Mutating a minibinder against a Knr4/Smi1-like protein

The starting design was a 64-residue minibinder that set its second and third helices against a mostly loop-built surface of a Knr4/Smi1-like domain-containing protein from Cardiobacterium valvarum. All structures and binding effects here were computed with a model, not measured.

The target, possibly one domain of the full protein: MLNLTTLPIEYHEQDSRKQLYRATAAQIAACEEALHFHFENDYKNLLLQYGEGTIAYCIRTYSPEKIRREQSEWLARISEYWFWDDGADILSKAQVQASICLADTFNGDEIIYRDGHYYILPRDSETIYPVGDTFTTVADWLMTSGVIYEPIPANEWTFTPFTSKRDEEDA

The starting binder: GVVSEEELKEVIEKLKKIVKKEGIKTPFEIHKAVYKFAMAEGIVLDDDQIDEAKKALQEFIKSQ

This is the structural model for those sequences.
């Protein structure tokens, strides 16, 4: 069973810093205020405990600063290049435009949050997946269901911290 | 850095060497190899480039 509070930390091979990039409570509050929403508790705790990085080489968690700063560009892009016509019974375009993009996958599937519920906007399908109301459920679904990806082996359920800054060079 | 088409070809060739050296076979192993290479090299691949790399690696594995 996936538990987001006990993910083993795996630093990638050339990572010389070997540190987490945790959000602060102040950064979380600023994002919530700026975008007029509240983070779901599992995601908030993930940001506080682990921060920015990647779960199981698949799910990229965004910092509050990234979410806040990139929301308007994301909205502009999806408004101009709308892809998910087959998902209209799940969320209309207007409902997606009222959502917050919190995370994505390495392959470009976007994880959005609206009114206490998570959805996935897949890269390779015009549908929308309703995936639950906690980030733990979202991550478990992505990593185990086989709907978008083949199931990820449980021994690969790690957290690898990452910041947008280039992390290290060979010395 | 966003990679060019020429740079993507170089990335794919380097990934093929890794795949062969490490005996990578499964879709998840391919995914992990692409992820780890991009992170280690500090390069940015867009979604189409990632898809192209994974497909190229799948074809390479089939040809072995």
């Amino acid at each position: 069973m996936l538990n987001l509070t006990t993910l083993p930390i795996e630093y990638h091979e050339q990572d010389s810093r070997k540190q987490l990039y945790r959000a602060t409570a102040a950064q979380i509050a600023a994002c919530e205020e700026a975008l007029h929403f509240h983070f779901e508790n599992d995601y908030k705790n993930l940001l506080l405990q682990y921060g920015e990085g990647t779960i199981a080489y698949c799910i990229r968690t965004y910092s509050p600063e990234k979410i806040r700063r990139e929301q308007s560009e994301w909205l502009a892009r999806i408004s101009e290049y709308w892809f998910w016509d087959d998902g209209a019974d799940i969320l209309s375009k207007a409902q997606v435009q009222a959502s917050i993009c919190l995370a994505d996958t390495f392959n470009g599937d976007e994880i959005i949050y609206r009114d206490g519920h998570y959805y996935i906007l897949p890269r390779d399908s015009e549908t929308i997946y309703p995936v639950g109301d906690t980030f733990t459920t979202v991550a478990d679904w992505l990593m185990t269901s086989g709907v978008i990806y083949e199931p990820i082996p449980a021994n690969e359920w790690t957290f690898t911290p990452f910041t947008s800054k280039r992390d290290e060079e060979d010395a | 850095g966003v990679v060019s088409e020429e740079e993507l070809k170089e990335v794919i060739e380097k990934l093929k060497k890794i795949v062969k050296k490490e005996g990578i076979k499964t879709p998840f192993e391919i995914h992990k190899a692409v992820y780890k290479f991009a992170m280690a090299e500090g390069i940015v691949l867009d979604d189409d480039q990632i898809d192209e790399a994974k497909k190229a690696l799948q074809e390479f594995i089939k040809s072995q």

Helix 2 of the binder lay across the target's Y57 and F106, reaching its loop residues from E150 to E156 at one end and its F162 at the other. Helix 3 met the target's F106, N107 and R123. Each round mutated the baseline, meaning the best design so far.

The first round tried Y35R. The binder's Y35, in helix 2, hydrogen-bonded to the target's T54 and packed against T54, Y57 and F106. Carrying Y35R, the binder was predicted to be severely impaired relative to the baseline. No reliable pose emerged, perhaps because a flexible, charged chain substitutes poorly for a ring among aromatic neighbours.

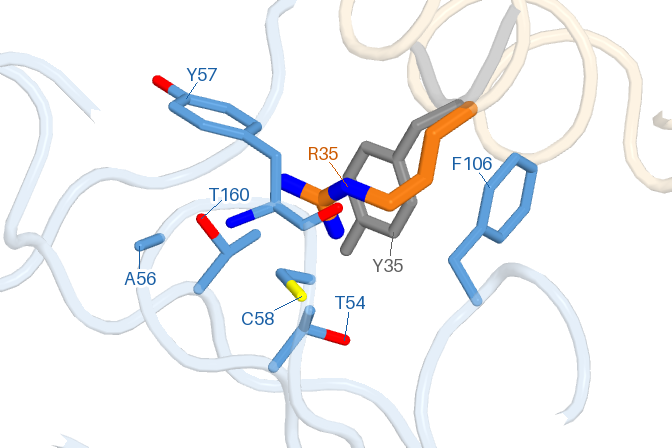
Y35R overlaid on the baseline pose near target T54, Y57 and F106, with the old side chain gray, the new one orange and target residues blue. Each close-up shows one of several predicted models, with close polar atoms joined by dashes; some don't hold up in repeat predictions, and the text doesn't count them.

Round two made H31T, also in helix 2, where histidine hydrogen-bonded to the backbone of target Y57 and rested on F106. Binding was evaluated for H31T, which hurt it badly in the prediction. The binder could not be placed with confidence. Threonine's hydroxyl may have been too close to the helix to reach that backbone.

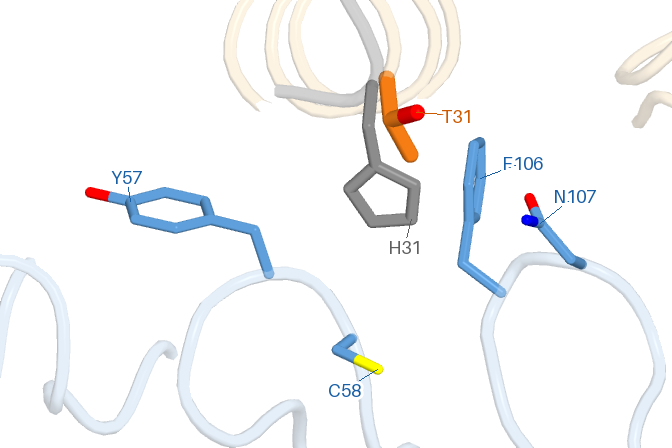
H31T overlaid on the baseline pose near target Y57 and F106.

Next came A38V+D47A. The binder's A38 in helix 2 grazed target F106, while D47 in helix 3 leaned on target R123 and hydrogen-bonded to it through its own backbone. After these mutations, the binder was expected to hold on far more tightly than the baseline, and both were carried forward. V38 still only grazed F106, A47 kept the packing without the hydrogen bond, and binder F28 gained contact with target Y57. These small shifts did not explain the gain, and neither mutation could be credited alone.

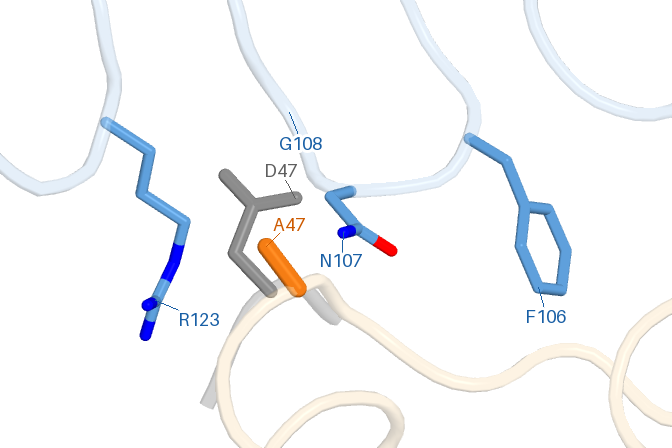
D47A beside target N107, G108 and R123.

Round four combined A47M+D51N in helix 3, where A47 packed on target R123 and D51 brushed it. Binding was examined for this variant, and the computed result was a large loss relative to the baseline. M47 spread onto the target's N107 and G108, N51 skimmed its N107 and D124, and binder F28 left Y57. Extra bulk or the lost negative charge near R123 could have been responsible.

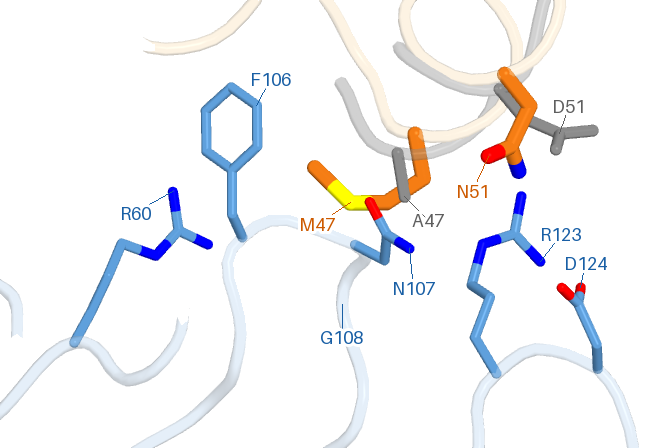
A47M+D51N near target N107, G108, R123 and D124.

V34A shortened a helix 2 residue that packed against target F106. Following V34A, the binder was predicted to bind more weakly. Alanine hardly reached the ring, and although binder H31 picked up target Y149, that apparently did not replace the lost hydrophobic cover.

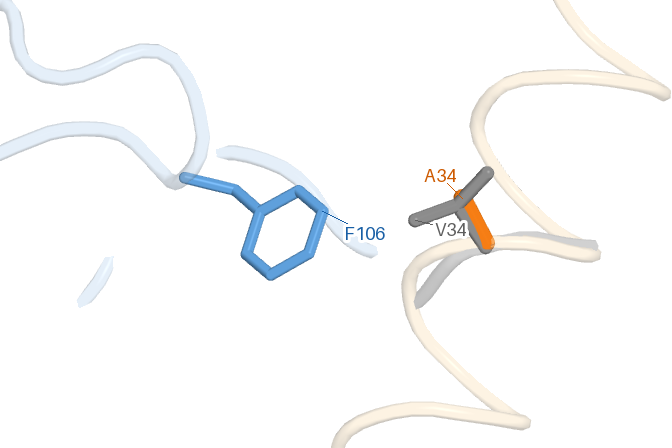
V34A next to target F106.

Round six tried M39L+K54R. M39 in helix 2 lay against the target's H12 and F162, and K54 in helix 3 hydrogen-bonded to its N107. With this pair, the binder was greatly impaired in modelled binding. Leucine kept the same partners, but arginine met N107 without a hydrogen bond, and binder F28 lost Y57. The missing bond was a plausible cause, though leucine's branched shape could also have mattered.

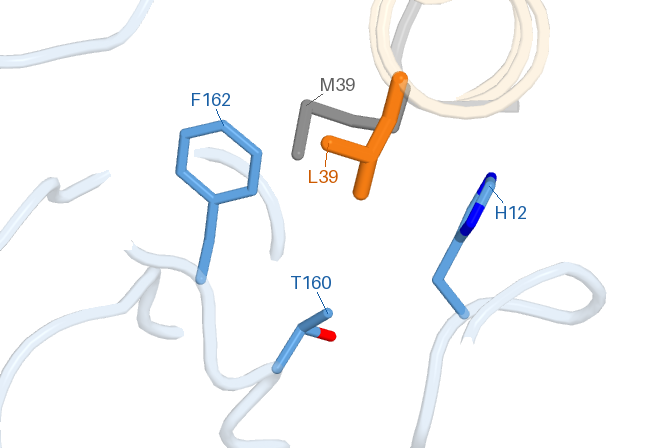
M39L near target H12 and F162.

Y35L+K54R replaced the tyrosine among the target's T54, Y57 and F106, along with the lysine bonded to its N107. When evaluated, the combination sharply hurt predicted binding. There was no dependable pose to inspect. Leucine offers neither a ring nor a hydroxyl, but its effect could not be separated from the arginine's.

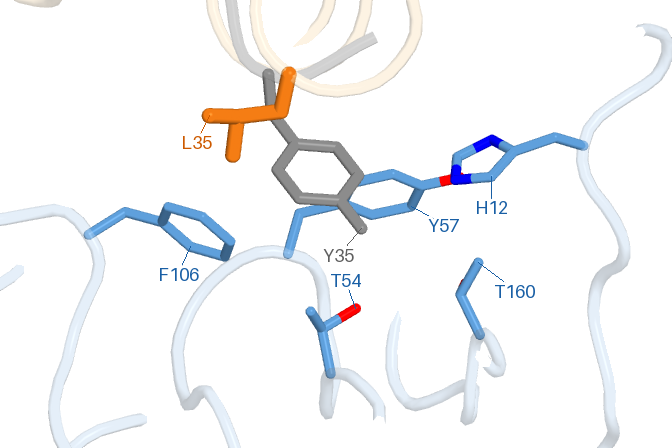
Y35L near target T54, Y57 and F106.

Round eight paired F28L+Y35V. In helix 2, F28 nestled against the target's Y57, I152, P153 and E156, while Y35 bridged its T54, Y57 and F106. After the pair went in, the modelled grip was much looser than the baseline's. L28 only brushed P153, and V35 lost T54. The binder's M39 and A40 found new contacts, but its P27, V34 and K54 lost theirs, suggesting that it shifted when the large rings were removed.

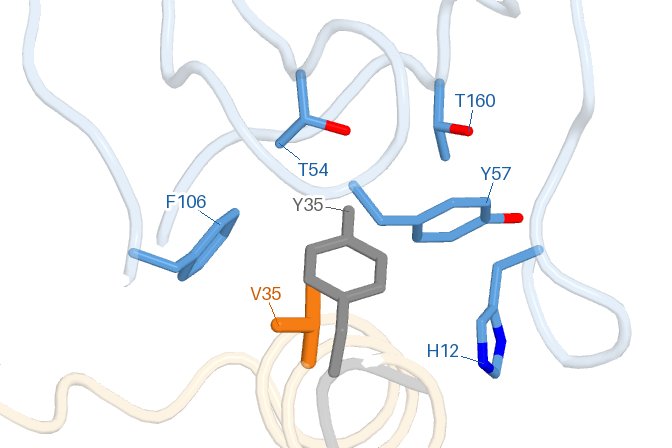
Y35V near target T54, Y57 and F106.

Y35H put a smaller ring in place of the tyrosine that hydrogen-bonded to target T54. The predicted result for this variant was a loss against the baseline. Histidine still packed on the target's T54, Y57 and F106 but made no hydrogen bond. The drop was milder than with arginine, suggesting that the ring did part of tyrosine's job and the hydroxyl added to it.

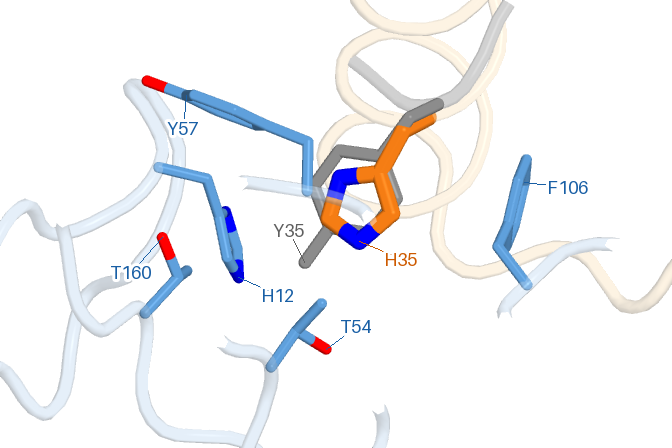
Y35H among target T54, Y57 and F106.

Round ten made F28L alone, replacing the ring lodged against the target's Y57, I152, P153 and E156. Following this mutation, the binder was expected to bind far more weakly, and its position became uncertain. Leucine is hydrophobic too, so the site probably needed phenylalanine's broad, flat face. This mutation could by itself have accounted for a large loss in round eight.

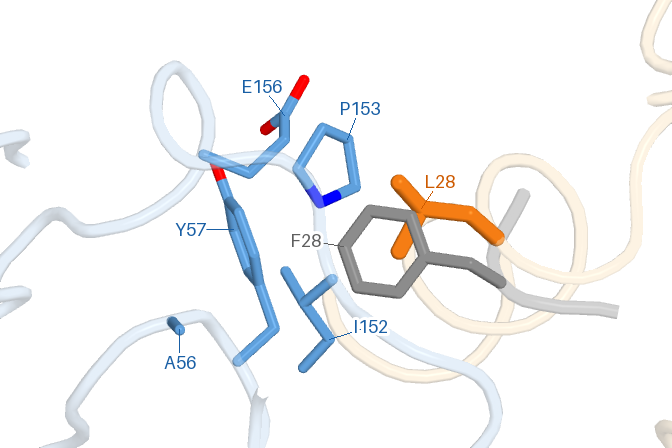
F28L near target Y57, I152, P153 and E156.

K32E reversed the charge of a helix 2 lysine that packed against the target's Y57 and E156 and formed a salt bridge with the latter. Carrying K32E, the binder was heavily impaired in the prediction, with no trustworthy pose. Glutamate would have given up the salt bridge and faced a like charge.

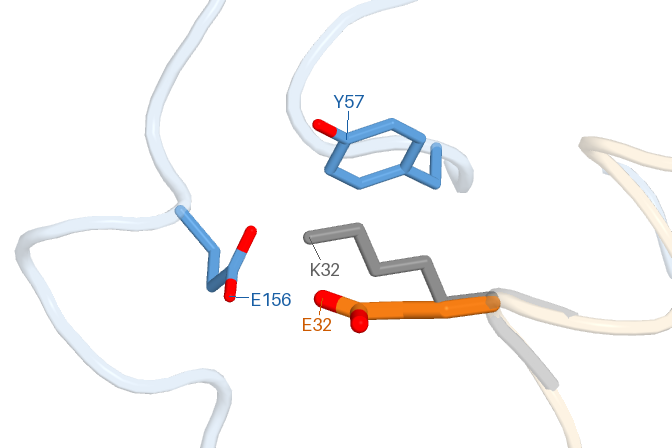
K32E overlaid on the baseline pose near target Y57 and E156.

Round twelve tried Y35W+A47E, changing the tyrosine bonded to target T54 and the alanine resting on target R123. Evaluation showed that the pair hurt computed binding considerably. W35 kept the target's Y57 and F106 but lost T54, and E47 touched its G108 and R123 without forming a salt bridge. Despite new contacts at binder H31 and K32, the binder's V34 and I50 came off F106 and its F28 came off Y57. Either larger side chain might have pushed the surfaces out of register.

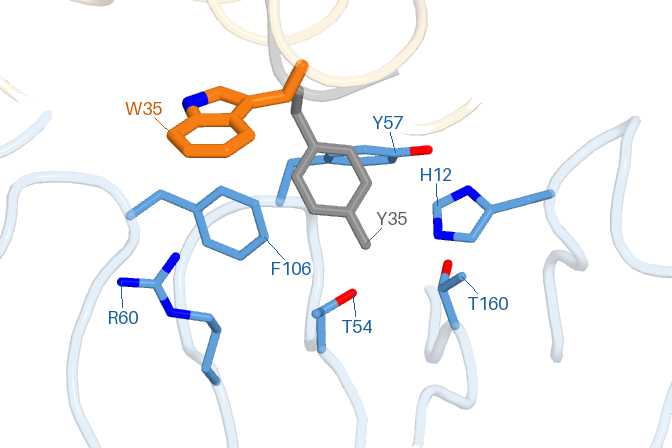
Y35W near target T54, Y57 and F106.

A40L+A47T enlarged the alanine in helix 2 that skimmed target Q14 and the one in helix 3 against target R123. After these mutations, the binder was predicted to hold on much more loosely than the baseline. L40 reached target H12, T47 stayed on R123, and binder K36 formed a salt bridge with target E10. However, binder F28 lost Y57 and V34 lost F106, so contacts at the edge seemed a poor trade for central packing.

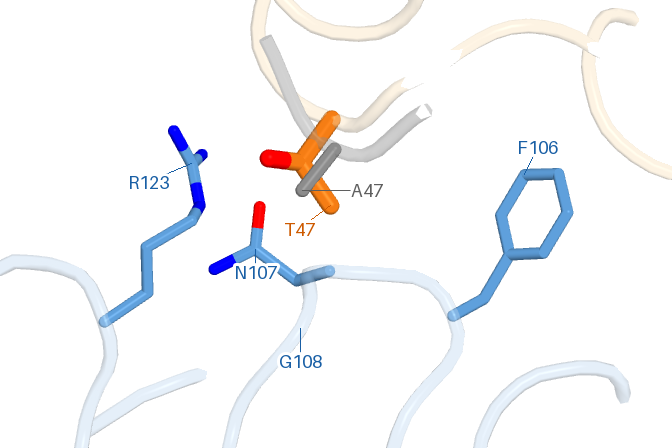
A47T beside target N107, G108 and R123.

Round fourteen made K32L, removing the charge that paired with target E156 beside Y57. Here the modelled result was a steep loss relative to the baseline, and no convincing pose was found. Leucine brings no repulsion, so losing lysine's charge and reach appeared to be damaging enough.

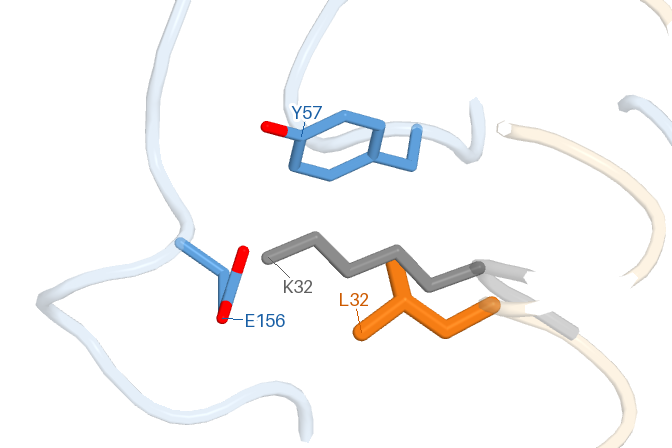
K32L near target Y57 and E156.

K36Y replaced a helix 2 lysine that lay against target Y57. Following K36Y, predicted binding was much weaker. Yet the tyrosine packed on the target's H12 and Y57 and hydrogen-bonded to Y57, while binder H31 gained target Y149. The contacts did not explain the loss, though a positive charge may be useful near the target's acidic E10 and E13.

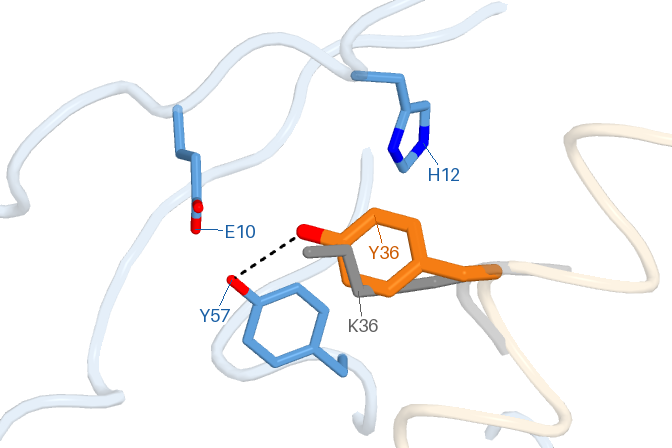
K36Y near target E10, H12 and Y57.

Round sixteen tried K32Y, putting a ring where lysine ran along target Y57 to its salt bridge with E156. With K32Y, the binder was expected to be far poorer at binding than the baseline, and its placement was unresolved. Acidic, aliphatic and aromatic replacements had all fared badly, pointing to the salt bridge as the likely requirement.

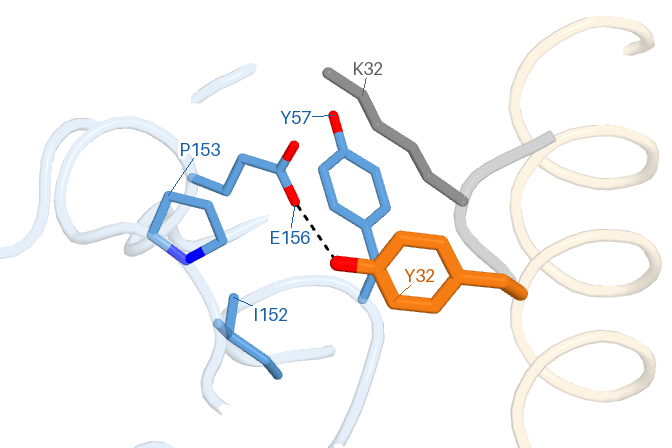
K32Y near target Y57 and E156.

H31N changed the histidine that hydrogen-bonded to the backbone of target Y57 and, in this baseline, packed on Y57 and F106. Binding was evaluated for H31N, which helped in the prediction, and it joined the baseline. Asparagine kept the hydrogen bond while shedding the packing. Its amide can reach about as far as histidine's nearer ring nitrogen, unlike threonine's hydroxyl, so it may have made the useful bond with less crowding.

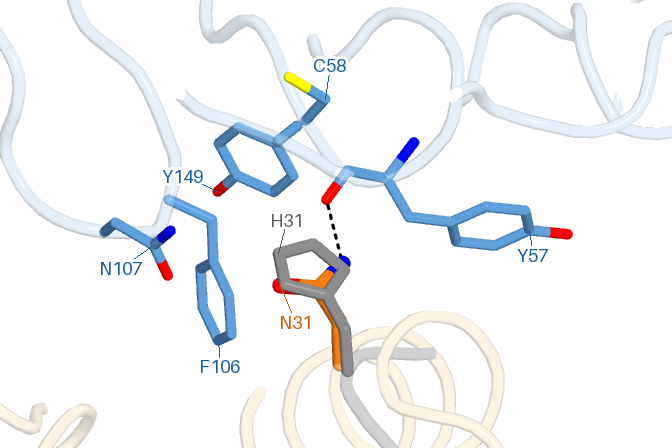
H31N near target Y57 and F106.

Round eighteen combined A47T+K54A in helix 3. A47 now lightly touched the target's N107, G108 and R123, and K54 still hydrogen-bonded to its N107. After this pair, the computed hold was far looser than the baseline's, with no reliable pose. Alanine could not have made lysine's bond, and threonine may have crowded the loop, but the blame could not be divided.

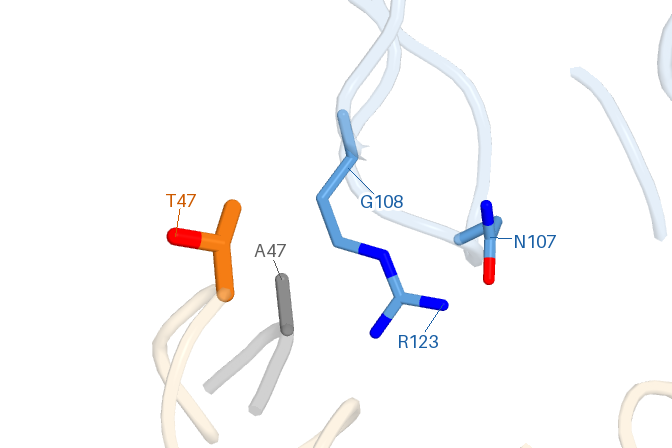
A47T near target N107, G108 and R123.

The best design overall carried H31N+A38V+D47A and was predicted to bind far better than the starting design, with a confidently modelled interface.

The final binder: GVVSEEELKEVIEKLKKIVKKEGIKTPFEINKAVYKFVMAEGIVLDADQIDEAKKALQEFIKSQ

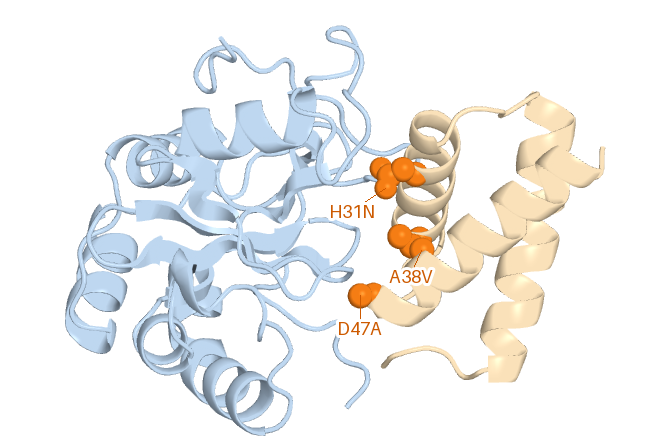
The final complex, with the target pale blue, the binder pale orange and the mutated side chains as orange spheres.

For this target, the predictions favor a helix 2 fitted closely around the target's Y57 and F106. On the binder, that means phenylalanine at 28 against the target's I152 and P153, asparagine at 31 to bond with the Y57 backbone, lysine at 32 for E156, and tyrosine at 35 to combine aromatic packing with a bond to T54. The binder's V34, V38 and I50 covered F106, and its lysine at 36, which ended up paired with target E13, was preferred to tyrosine.

In helix 3, the predictions lean toward a small residue at 47 and lysine at 54 for target N107, though neither position was mutated alone. The binder's D48 and D51 formed salt bridges with target R123 in the final model. The changes to avoid are shrinking F28 or V34, replacing Y35, removing the charge at K32, putting threonine at 31, and adding peripheral bulk at the expense of central packing.